Antibody Fv variants against a cadherin domain of human protocadherin Fat 4

Target, a cadherin domain of human protocadherin Fat 4: NSTNYTFYFEEEQRAGSFVGKVSAVDKDFGPNGEVRYSFEMVQPDFELHAISGEITNTHQFDRESLMRRRGTAVFSFTVIATDQGIPQPLKDQATVHVYMKDINDNAPKF

Starting Fv: VH: QVQLQESGPGLVKPSQTLSLTCSFSGFSLSYSDVTIGWIRQPSGKGLEWLAHINNDKAILYNPSLKSRLTISKDTSKNQVSLKITSVTAADTAVYFCAHDADVFGIFDYWGQGTLVTVSS VL: DIQMTQSTSSLSASVGDRVTITCRASQSINGELNWYQQKPGKAVKLLIYYAKNLQSGVPSRFSGSGSGTDYTLTISSLQQEDFATYFCQQSWDGPPTFGQGTKLEIK

Predicted complex (target, then binder):
């Protein structure tokens, strides 16, 4: 487990491609260790699986378009891990950064 | 929880450099790469975004003021600073720092603001 | 830069009224429109982000709608604490820019 996650994600990947995974493994998180993951704020560019903690993209990204339009090709957001604790759920949070890689950065070189 | 507090000089003479500091609680710049922006409001007027910083490679300035602005962060002090050079009466305003929730200008937590007056 | 226009600078209303505040962008901003509340001597509060999403801790009487260039903030039943100035702001392109504000006053 970590309070900061950094993922590198190649641009132009089809929707539903794997970006990264967050995991909260804390013995204070209920007797069955059940954890639900959520975004702190709505994230239109990503989906987060509530059970597995897996993050996927919702659309193809264009790194140059992001740089032009917003000045950066890095996504930053907070995820919340919530247990099923009684009498009330306990929560923890982590920051996620997703760095966009140019598709040409992976070109083979001699 | 998250709290921001601006600190500034109150009064600055024309042609001098205005220096502002934003201090935080509820998160750490050493452990989280968060985005902090500066917005100002002249008396009786609207809000004007000045700059934001995520890290040394993700700094953006208002183009109309870029030549006079410098934003920086000091992770050891948990602070972000803004400098404005060559100030005039037009720089008199309440200055706010704000947390930017997604780097792109969703300002979810603001300080209460600090008034800076530029006067001889 | 994208210019944000709030055509009404001041609006009078009574507790219990339904209030609508409008905001227009000089070009389409693809729903990247945020609403803020400002009271004298208080920190500015984010109310609505991405046009329609309610920020945590904001009462459900606030709602947002709109698309393209035209956006609205609605307060369904005005409370005493809602008398404030309301700003829209785009986060779509270029520097974030704000509308000039709409002051909501007690009638």
């Amino acid at each position: 487990n970590s309070t900061n996650y950094t993922f590198y994600f190649e641009e132009e990947q089809r929707a539903g491609s794997f970006v990264g995974k967050v995991s909260a493994v804390d013995k204070d998180f209920g007797p069955n260790g059940e954890v639900r993951y959520s975004f702190e704020m709505v994230q239109p560019d990503f989906e987060l699986h509530a059970i597995s903690g897996e993050i996927t993209n919702t659309h193809q990204f264009d790194r140059e378009s992001l740089m032009r339009r917003r000045g950066t090709a890095v996504f930053s957001f907070t995820v919340i891990a919530t247990d099923q604790g009684i009498p009330q759920p306990l929560k923890d949070q982590a920051t996620v950064h997703v760095y966009m890689k140019d598709i040409n950065d992976n070109a083979p070189k001699f | 929880q998250v709290q921001l507090q601006e600190s500034g000089p109150g009064l600055v003479k024309p042609s001098q450099t205005l220096s502002l500091t934003c201090s935080f609680s509820g998160f750490s710049l050493s452990y989280s790469d968060v985005t902090i922006g500066w917005i100002r409001q002249p008396s009786g007027k609207g809000l004007e975004w000045l700059a934001h910083i995520n890290n040394d490679k993700a700094i953006l300035y208002n183009p109309s003021l870029k030549s006079r602005l410098t934003i920086s962060k000091d992770t050891s002090k948990n602070q972000v600073s803004l400098k404005i050079t060559s100030v005039t009466a037009a720089d008199t305003a309440v200055y706010f720092c704000a947390h930017d929730a997604d780097v792109f200008g969703i300002f979810d937590y603001w300080g209460q603001g600090t008034l800076v007056t530029v006067s001889s | 830069d994208i210019q944000m226009t709030q055509s009404t600078s001041s609006l009078s209303a009574s507790v219990g009224d339904r209030v609508t505040i409008t905001c227009r962008a000089s070009q389409s901003i693809n729903g990247e429109l945020n609403w803020y509340q400002q009271k004298p001597g208080k920190a500015v509060k984010l109310l609505i982000y991405y046009a329609k999403n309610l920020q945590s801790g904001v009462p459900s009487r606030f709602s947002g709608s709109g698309s393209g260039t035209d956006y609205t903030l609605t307060i369904s039943s005005l409370q005493q604490e809602d008398f404030a100035t309301y700003f829209c702001q785009q986060s779509w392109d270029g520097p974030p820019t704000f509308g000039q504000g709409t002051k909501l006053e007690i009638k």

The site comprised a helix bearing Arg69 and Arg70, the following loop with Thr72, another loop with Met41, Val42 and Pro44, and strands carrying Asn4 and His97. Binder residues are marked HC (heavy chain) or LC (light chain), and unmarked residues belong to the target. Numbering is sequential along each chain rather than by an antibody scheme. All structures and binding effects were computed, not measured, and may be mistaken. Each design was built on and compared with the reference, the best design so far, initially the starting Fv.

Design 1 carried HC p.Ser32His / LC p.Tyr50Phe / LC p.Gln55Leu. The serine had grazed Asn4, the tyrosine had rested on Pro44, and the glutamine had brushed Met41. It underperformed in silico. In a different pose, HC His32 lightly touched Glu40 and Thr78, LC Phe50 met Pro44 and His59, and LC Leu55 grazed Val42. No single mutation could be blamed.

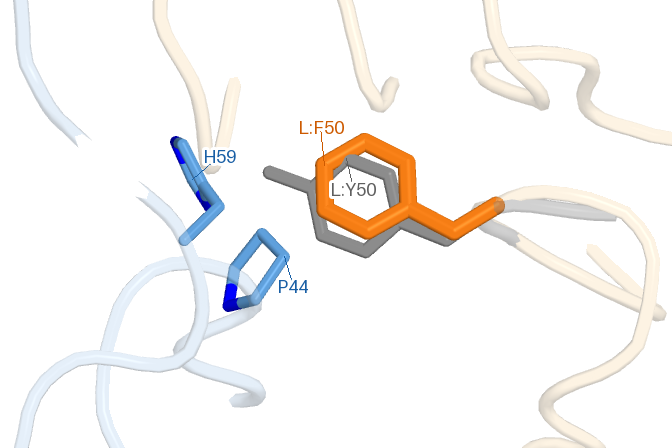
LC p.Tyr50Phe near Pro44 and His59, with the old binder overlaid on the new pose, the old side chain gray, the new one orange and target residues blue. Dashes in these pictures mark polar contacts in a single prediction; some don't hold up in repeat predictions, and the text doesn't count them.

Design 2 paired HC p.Ser32Ile / HC p.Phe104Ser, replacing the serine near Asn4 and a CDR-H3 ring that lay against Arg70 and Thr72. Predicted binding was about the same, and the reference stood. HC Ser104 scarcely reached Arg70, and the pose shifted, breaking the salt bridge from LC Glu32 to Arg70. New hydrogen bonds, from HC Asp33 to Ser76 and HC His52 to the Arg70 backbone, may have compensated.

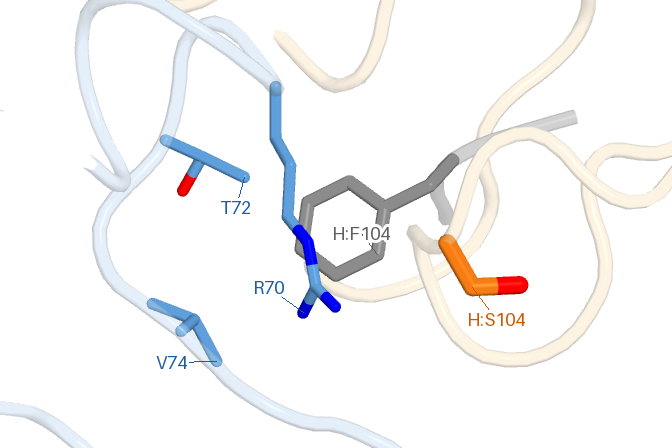
HC p.Phe104Ser beside target Arg70, Thr72 and Val74.

Design 3 made only HC p.Ser32Phe, at the CDR-H1 serine that had grazed Asn4. The mutation was predicted to destabilize the complex severely. No reliable pose emerged, though a large, rigid ring may simply not have fitted there.

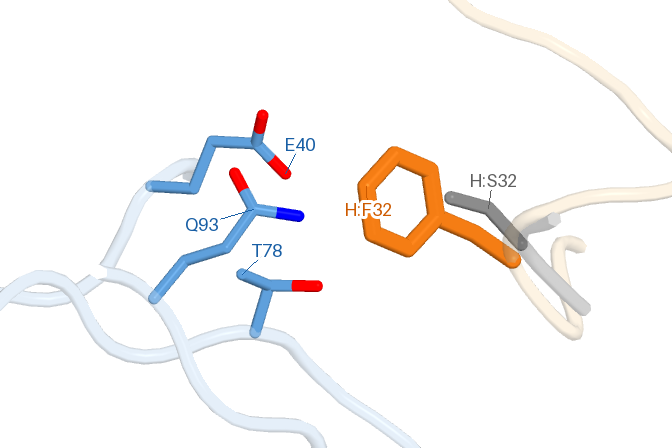
HC p.Ser32Phe with target Glu40, Thr78 and Gln93, the old binder overlaid on the new pose.

In design 4, LC p.Tyr50Val replaced the CDR-L2 ring resting on Pro44. This was expected to be a far weaker binder. The Fv could not be placed with confidence. Aromatic rings stack well on proline, and a short, branched valine probably could not supply that surface.

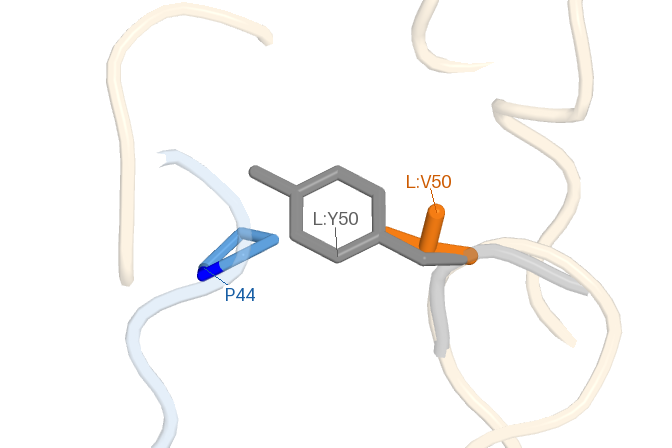
LC p.Tyr50Val with target Pro44, the old binder overlaid on the new pose.

Design 5 combined HC p.Leu60Asn / HC p.Phe104Ser. The leucine had just reached Arg70, while the phenylalanine had covered Arg70 and Thr72. The pair probably diminished predicted binding. HC Asn60 and HC His52 hydrogen-bonded to the Arg70 backbone, but HC Ser104 held no consistent contact. The LC Glu32 salt bridge was lost and HC Asp102 approached the like-charged Asp45, which may have outweighed the new bonds.

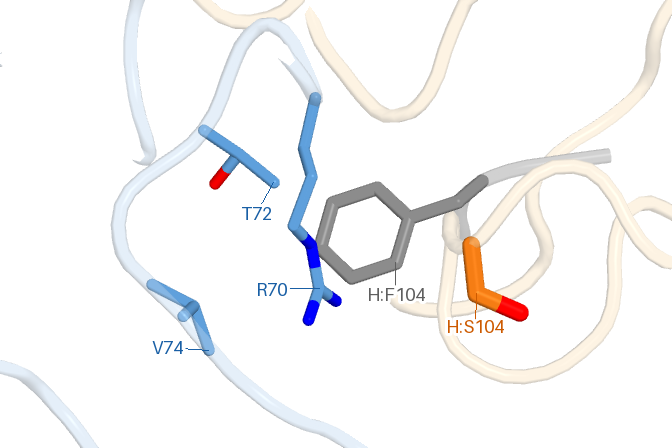
HC p.Phe104Ser shown with target Arg70, Thr72 and Val74.

Design 6 introduced HC p.Asn54Leu / LC p.Asn53Tyr / LC p.Gly94Leu. HC Asn54 had lacked a steady partner, LC Asn53 had leaned on Val42, and LC Gly94 had brushed Arg69. The set was predicted to stabilize the complex and became the reference. HC Leu54 lay against His97, LC Tyr53 stayed on Val42, and LC Leu94 met Arg70 while forming a backbone-to-backbone hydrogen bond with Arg69. Added nonpolar surface plausibly helped, although the three contributions were not separated.

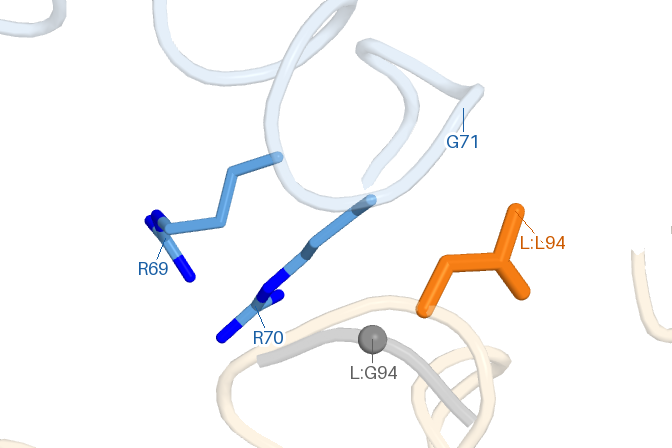
LC p.Gly94Leu beside target Arg69, Arg70 and Gly71.

Design 7 made HC p.Ala58Glu at a CDR-H2 position with no consistent target contact. It outperformed the reference in silico and replaced it. The glutamate hydrogen-bonded to Thr72 and lay against Val74. Its length probably let the carboxylate reach a polar partner while its methylenes covered the valine.

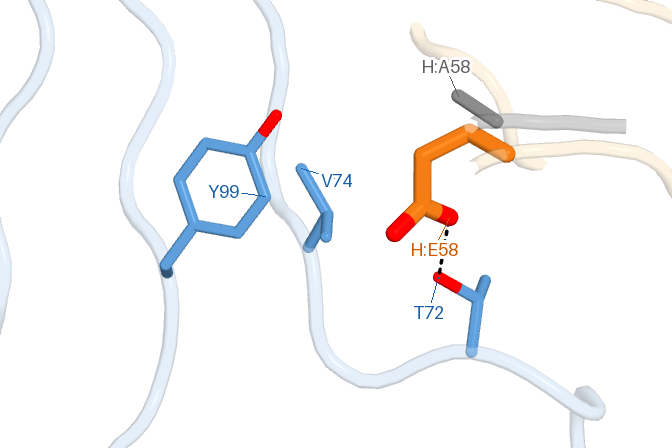
HC p.Ala58Glu near target Thr72, Val74 and Tyr99.

Design 8 carried LC p.Glu32Gln / LC p.Tyr50Val, changing the salt-bridge partner of Arg70 and the ring on Pro44. Binding was predicted to diminish sharply. No dependable pose was obtained. The valine alone had been similarly costly in design 4, so the effect of removing the charge remained unknown.

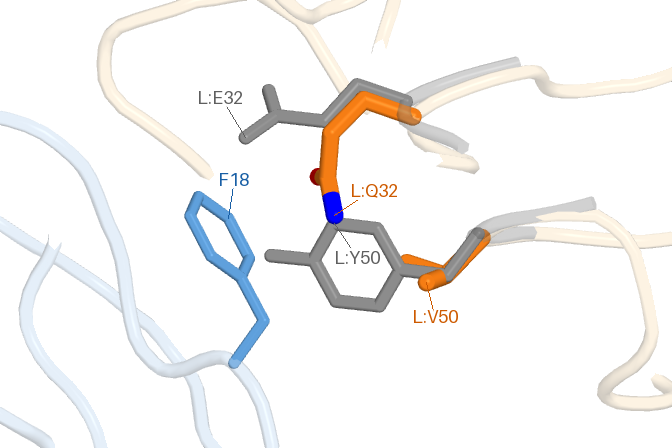
LC p.Glu32Gln / LC p.Tyr50Val with target Phe18, the old binder overlaid on the new pose.

Design 9 combined HC p.Leu29Ser / HC p.Phe104Ser / LC p.Tyr53Arg. The leucine had contacted Gln93 and Ala94, with its backbone bonded to Ser2. The phenylalanine had covered Arg70, Thr72 and Phe75, and the tyrosine Val42. The design underperformed by a wide margin in silico. In a different pose, HC Ser29 met Glu40 and Met41, the HC Ser104 backbone bonded to Arg69, and LC Arg53 formed a salt bridge with Glu47 and touched Thr58. Losing three large packing groups together may have undermined the earlier arrangement.

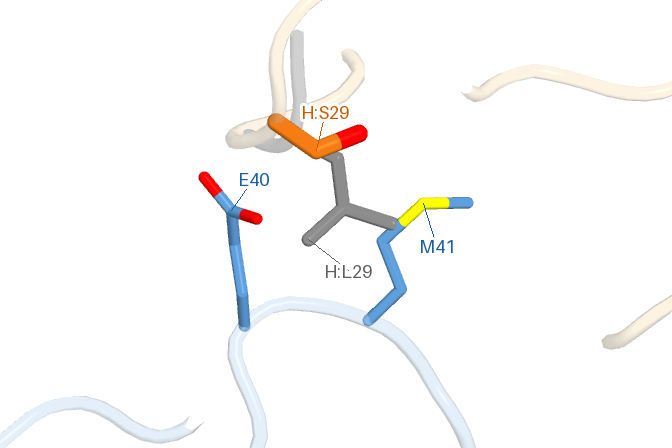
HC p.Leu29Ser with target Glu40 and Met41, the old binder overlaid on the new pose.

Design 10 made HC p.Leu60Asn alone, where the leucine now sat against Gly71 and Thr72. A weaker binder was expected. The asparagine stayed against Gly71 and hydrogen-bonded to its backbone, but the Thr72 contact went, as did that of HC Leu29 with Gln93. The new bond may not have repaid the lost packing and the cost of stripping water from an amide.

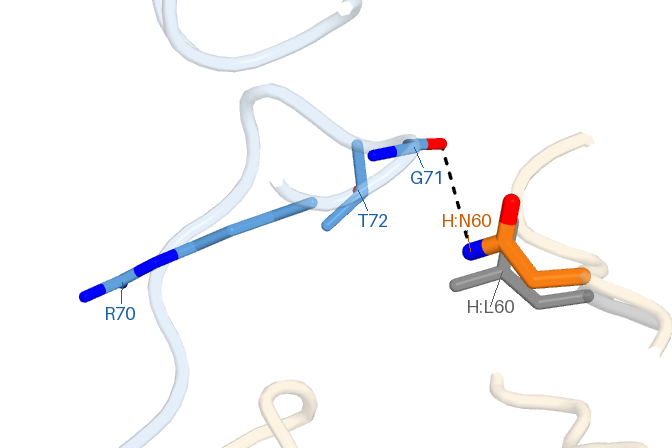
HC p.Leu60Asn beside target Arg70, Gly71 and Thr72.

Design 11 paired HC p.Leu60Asn / LC p.Gln55Ile, altering the same leucine on Gly71 and Thr72 and the glutamine that brushed Met41. The pair was predicted to boost binding slightly, and both mutations entered the reference. HC Asn60 behaved as before, LC Ile55 only grazed Met41, and the HC Asp33 backbone gained a hydrogen bond to His97. Comparison with design 10 pointed to the isoleucine. A nonpolar neighbor may suit methionine, but so faint a contact did not explain the gain.

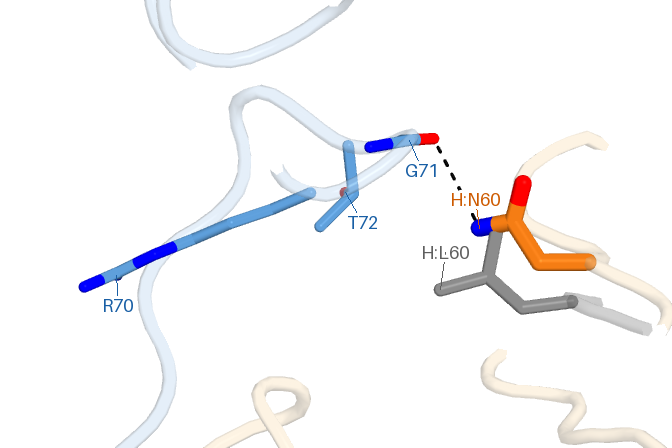
HC p.Leu60Asn in design 11, with target Arg70, Gly71 and Thr72.

In design 12, HC p.Val103Asn replaced a CDR-H3 valine resting on Ser76. The result was expected to be a stronger binder and became the reference. The asparagine hydrogen-bonded to Thr72 and the Val74 backbone. Alongside it, HC Asp102 formed a backbone-to-backbone bond with Ser76, and HC Phe104 reached Val74. An amide can both donate and accept hydrogen bonds, which probably helped align CDR-H3 with this strand.

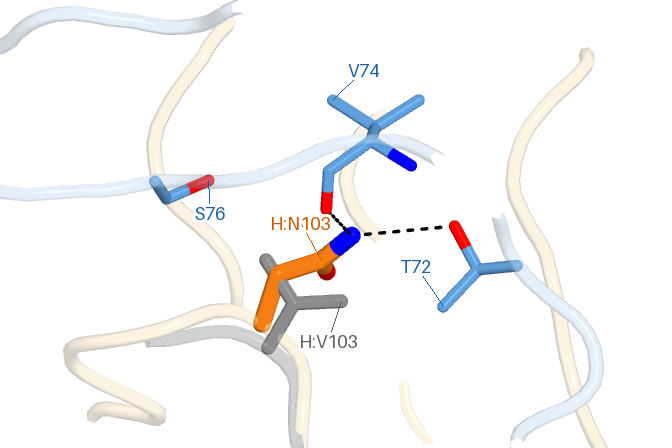
HC p.Val103Asn near target Thr72, Val74 and Ser76.

Design 13 made HC p.Glu58Tyr, at the glutamate that bonded to Thr72 and lay on Val74. The mutation was predicted to destabilize the complex. The tyrosine hydrogen-bonded to Arg63 and touched Met67, Thr72, Val74 and Tyr99. However, HC Leu54 left His97, and the bonds from HC Asp102 to Ser76 and HC Asn103 to Thr72 disappeared. The bulky ring seemed to gain its contacts at its neighbors' expense.

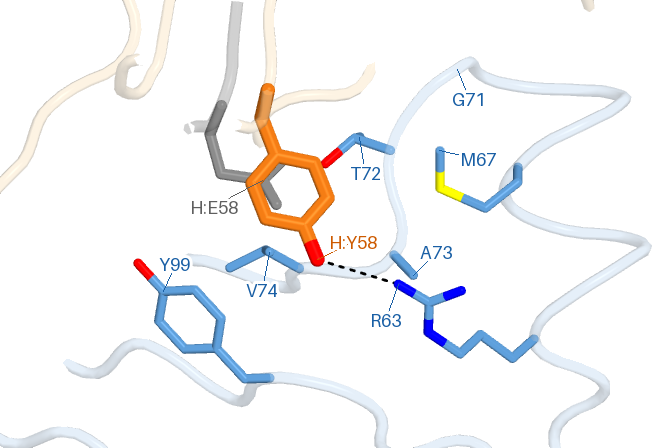
HC p.Glu58Tyr among target Arg63, Met67, Thr72, Val74 and Tyr99.

Design 14 carried LC p.Asp93Glu, lengthening a CDR-L3 side chain that just reached Arg69. It performed comparably in silico and was not carried forward. The glutamate lay more fully against Arg69, and HC Ser32 gained hydrogen bonding to Thr3. With the charge preserved, the extra reach apparently mattered little.

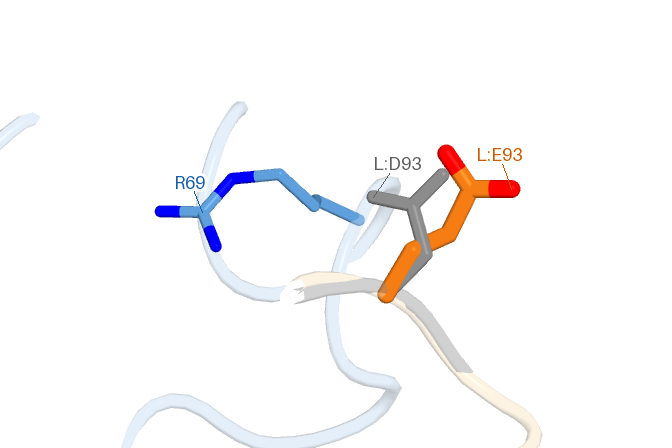
LC p.Asp93Glu beside target Arg69.

Design 15 combined HC p.Glu58Ser / HC p.Asn103Tyr, changing two residues that each engaged Thr72 and Val74. Together they were predicted to diminish binding. The pose shifted, HC Ser58 merely brushed Gly71 and Thr72, and HC Tyr103 lay over Thr72, Val74 and Ser76 without the former hydrogen bonds. Contacts with His97 and Tyr99 were also lost. Packing probably could not substitute for the polar network, though neither mutation was tested alone.

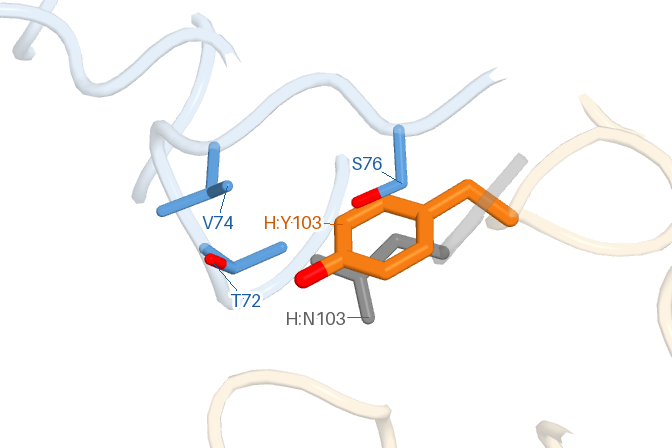
HC p.Asn103Tyr with target Thr72, Val74 and Ser76.

In design 16, HC p.Leu54Val shortened the side chain lying against His97. It underperformed the reference in silico. The valine contacted Thr72 instead, while HC Asn55 lost its bond to Tyr99, HC Glu58 left Val74, and HC Asp102 lost its bond to Ser76. Leucine's extra length likely helped seat CDR-H2 on the strands.

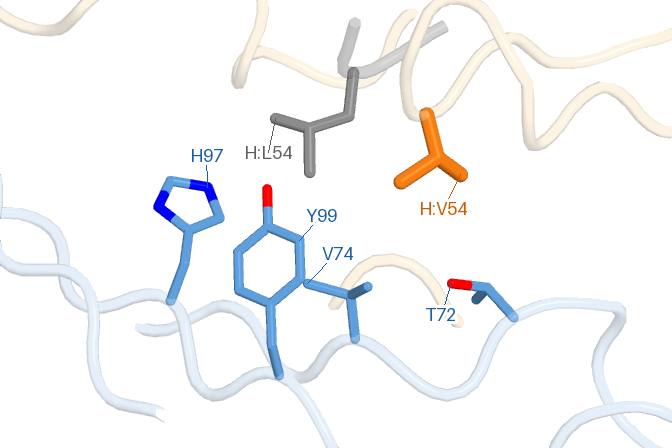
HC p.Leu54Val near target Thr72, Val74, His97 and Tyr99.

Design 17 introduced LC p.Ser91Glu at a serine in marginal contact with Arg70. Predicted stability was essentially unchanged, and the reference was retained. The glutamate remained just as peripheral and formed no salt bridge, suggesting that an opposite charge needs suitable geometry to help.

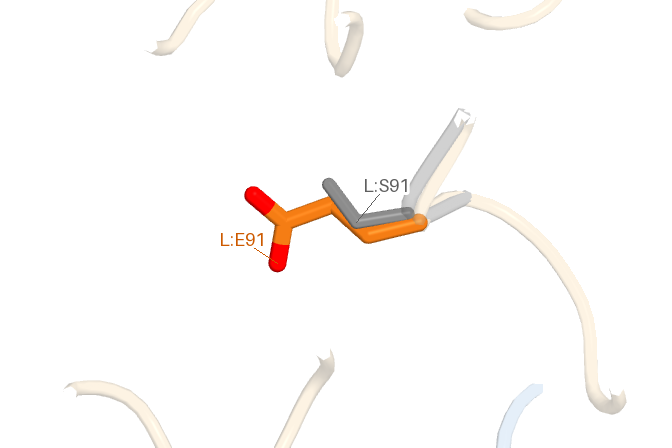
LC p.Ser91Glu, with no target residue near enough to be drawn.

Design 18 made HC p.Phe104Glu, replacing the ring that lay among Arg70, Thr72, Val74 and Phe75. This was expected to be a weaker binder. The glutamate formed salt bridges with Arg69 and Arg70 but kept only Arg70 as a packing partner. The LC Glu32 salt bridge and the bond from HC Asp102 to Ser76 were lost. The new acid probably competed with an existing one while giving up nonpolar coverage.

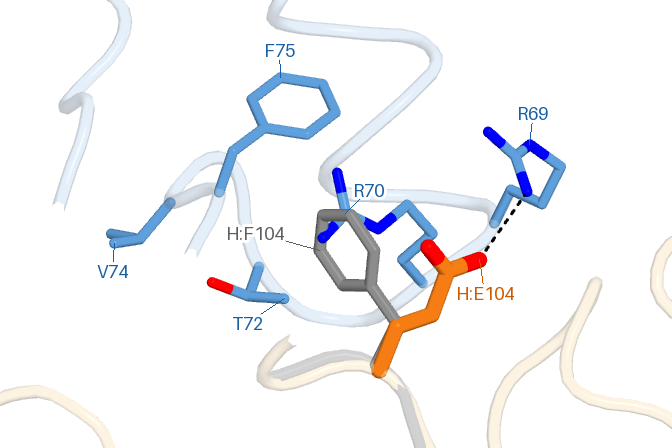
HC p.Phe104Glu among target Arg69, Arg70, Thr72, Val74 and Phe75.

The best design overall was design 11 with HC p.Val103Asn added, namely design 12, which was expected to be a far stronger binder than the starting Fv and had a confidently modelled interface. It carried HC p.Asn54Leu / HC p.Ala58Glu / HC p.Leu60Asn / HC p.Val103Asn / LC p.Asn53Tyr / LC p.Gln55Ile / LC p.Gly94Leu.

Its sequence: VH: QVQLQESGPGLVKPSQTLSLTCSFSGFSLSYSDVTIGWIRQPSGKGLEWLAHILNDKEINYNPSLKSRLTISKDTSKNQVSLKITSVTAADTAVYFCAHDADNFGIFDYWGQGTLVTVSS VL: DIQMTQSTSSLSASVGDRVTITCRASQSINGELNWYQQKPGKAVKLLIYYAKYLISGVPSRFSGSGSGTDYTLTISSLQQEDFATYFCQQSWDLPPTFGQGTKLEIK

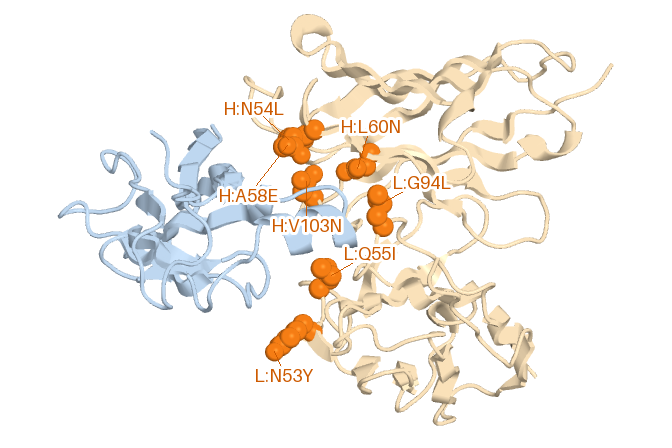
The whole complex of design 12, with the target pale blue, the binder pale orange and side chains that differ from the start as orange spheres.

Taken together, the predictions favored a binder that met the stretch from Gly71 to Ser76 with well-placed hydrogen bonds, from glutamate at HC 58, asparagine at HC 103 and the backbone of HC 102. Beside these they favored phenylalanine at HC 104, although serine was tolerated in one shifted double mutant, and a leucine at HC 54 long enough to reach His97. The loop from Met41 to Pro44 was best served by aromatic rings, with tyrosines at LC 49, 50 and 53, of which only LC 50 was tested alone. The helix arginines were held by an acid at LC 32 and by packing and backbone bonds from LC Trp92 and LC Leu94. Asparagine at HC 60 was favored only alongside isoleucine at LC 55.

The predictions disfavored phenylalanine at HC 32, tyrosine at HC 58, shortening to valine at LC 50 or HC 54, and trading the HC 104 ring for a charge. Further acids near the arginines brought no predicted gain, and new contacts were generally a poor exchange when they displaced the hydrogen bonds around Thr72, Val74 and Ser76.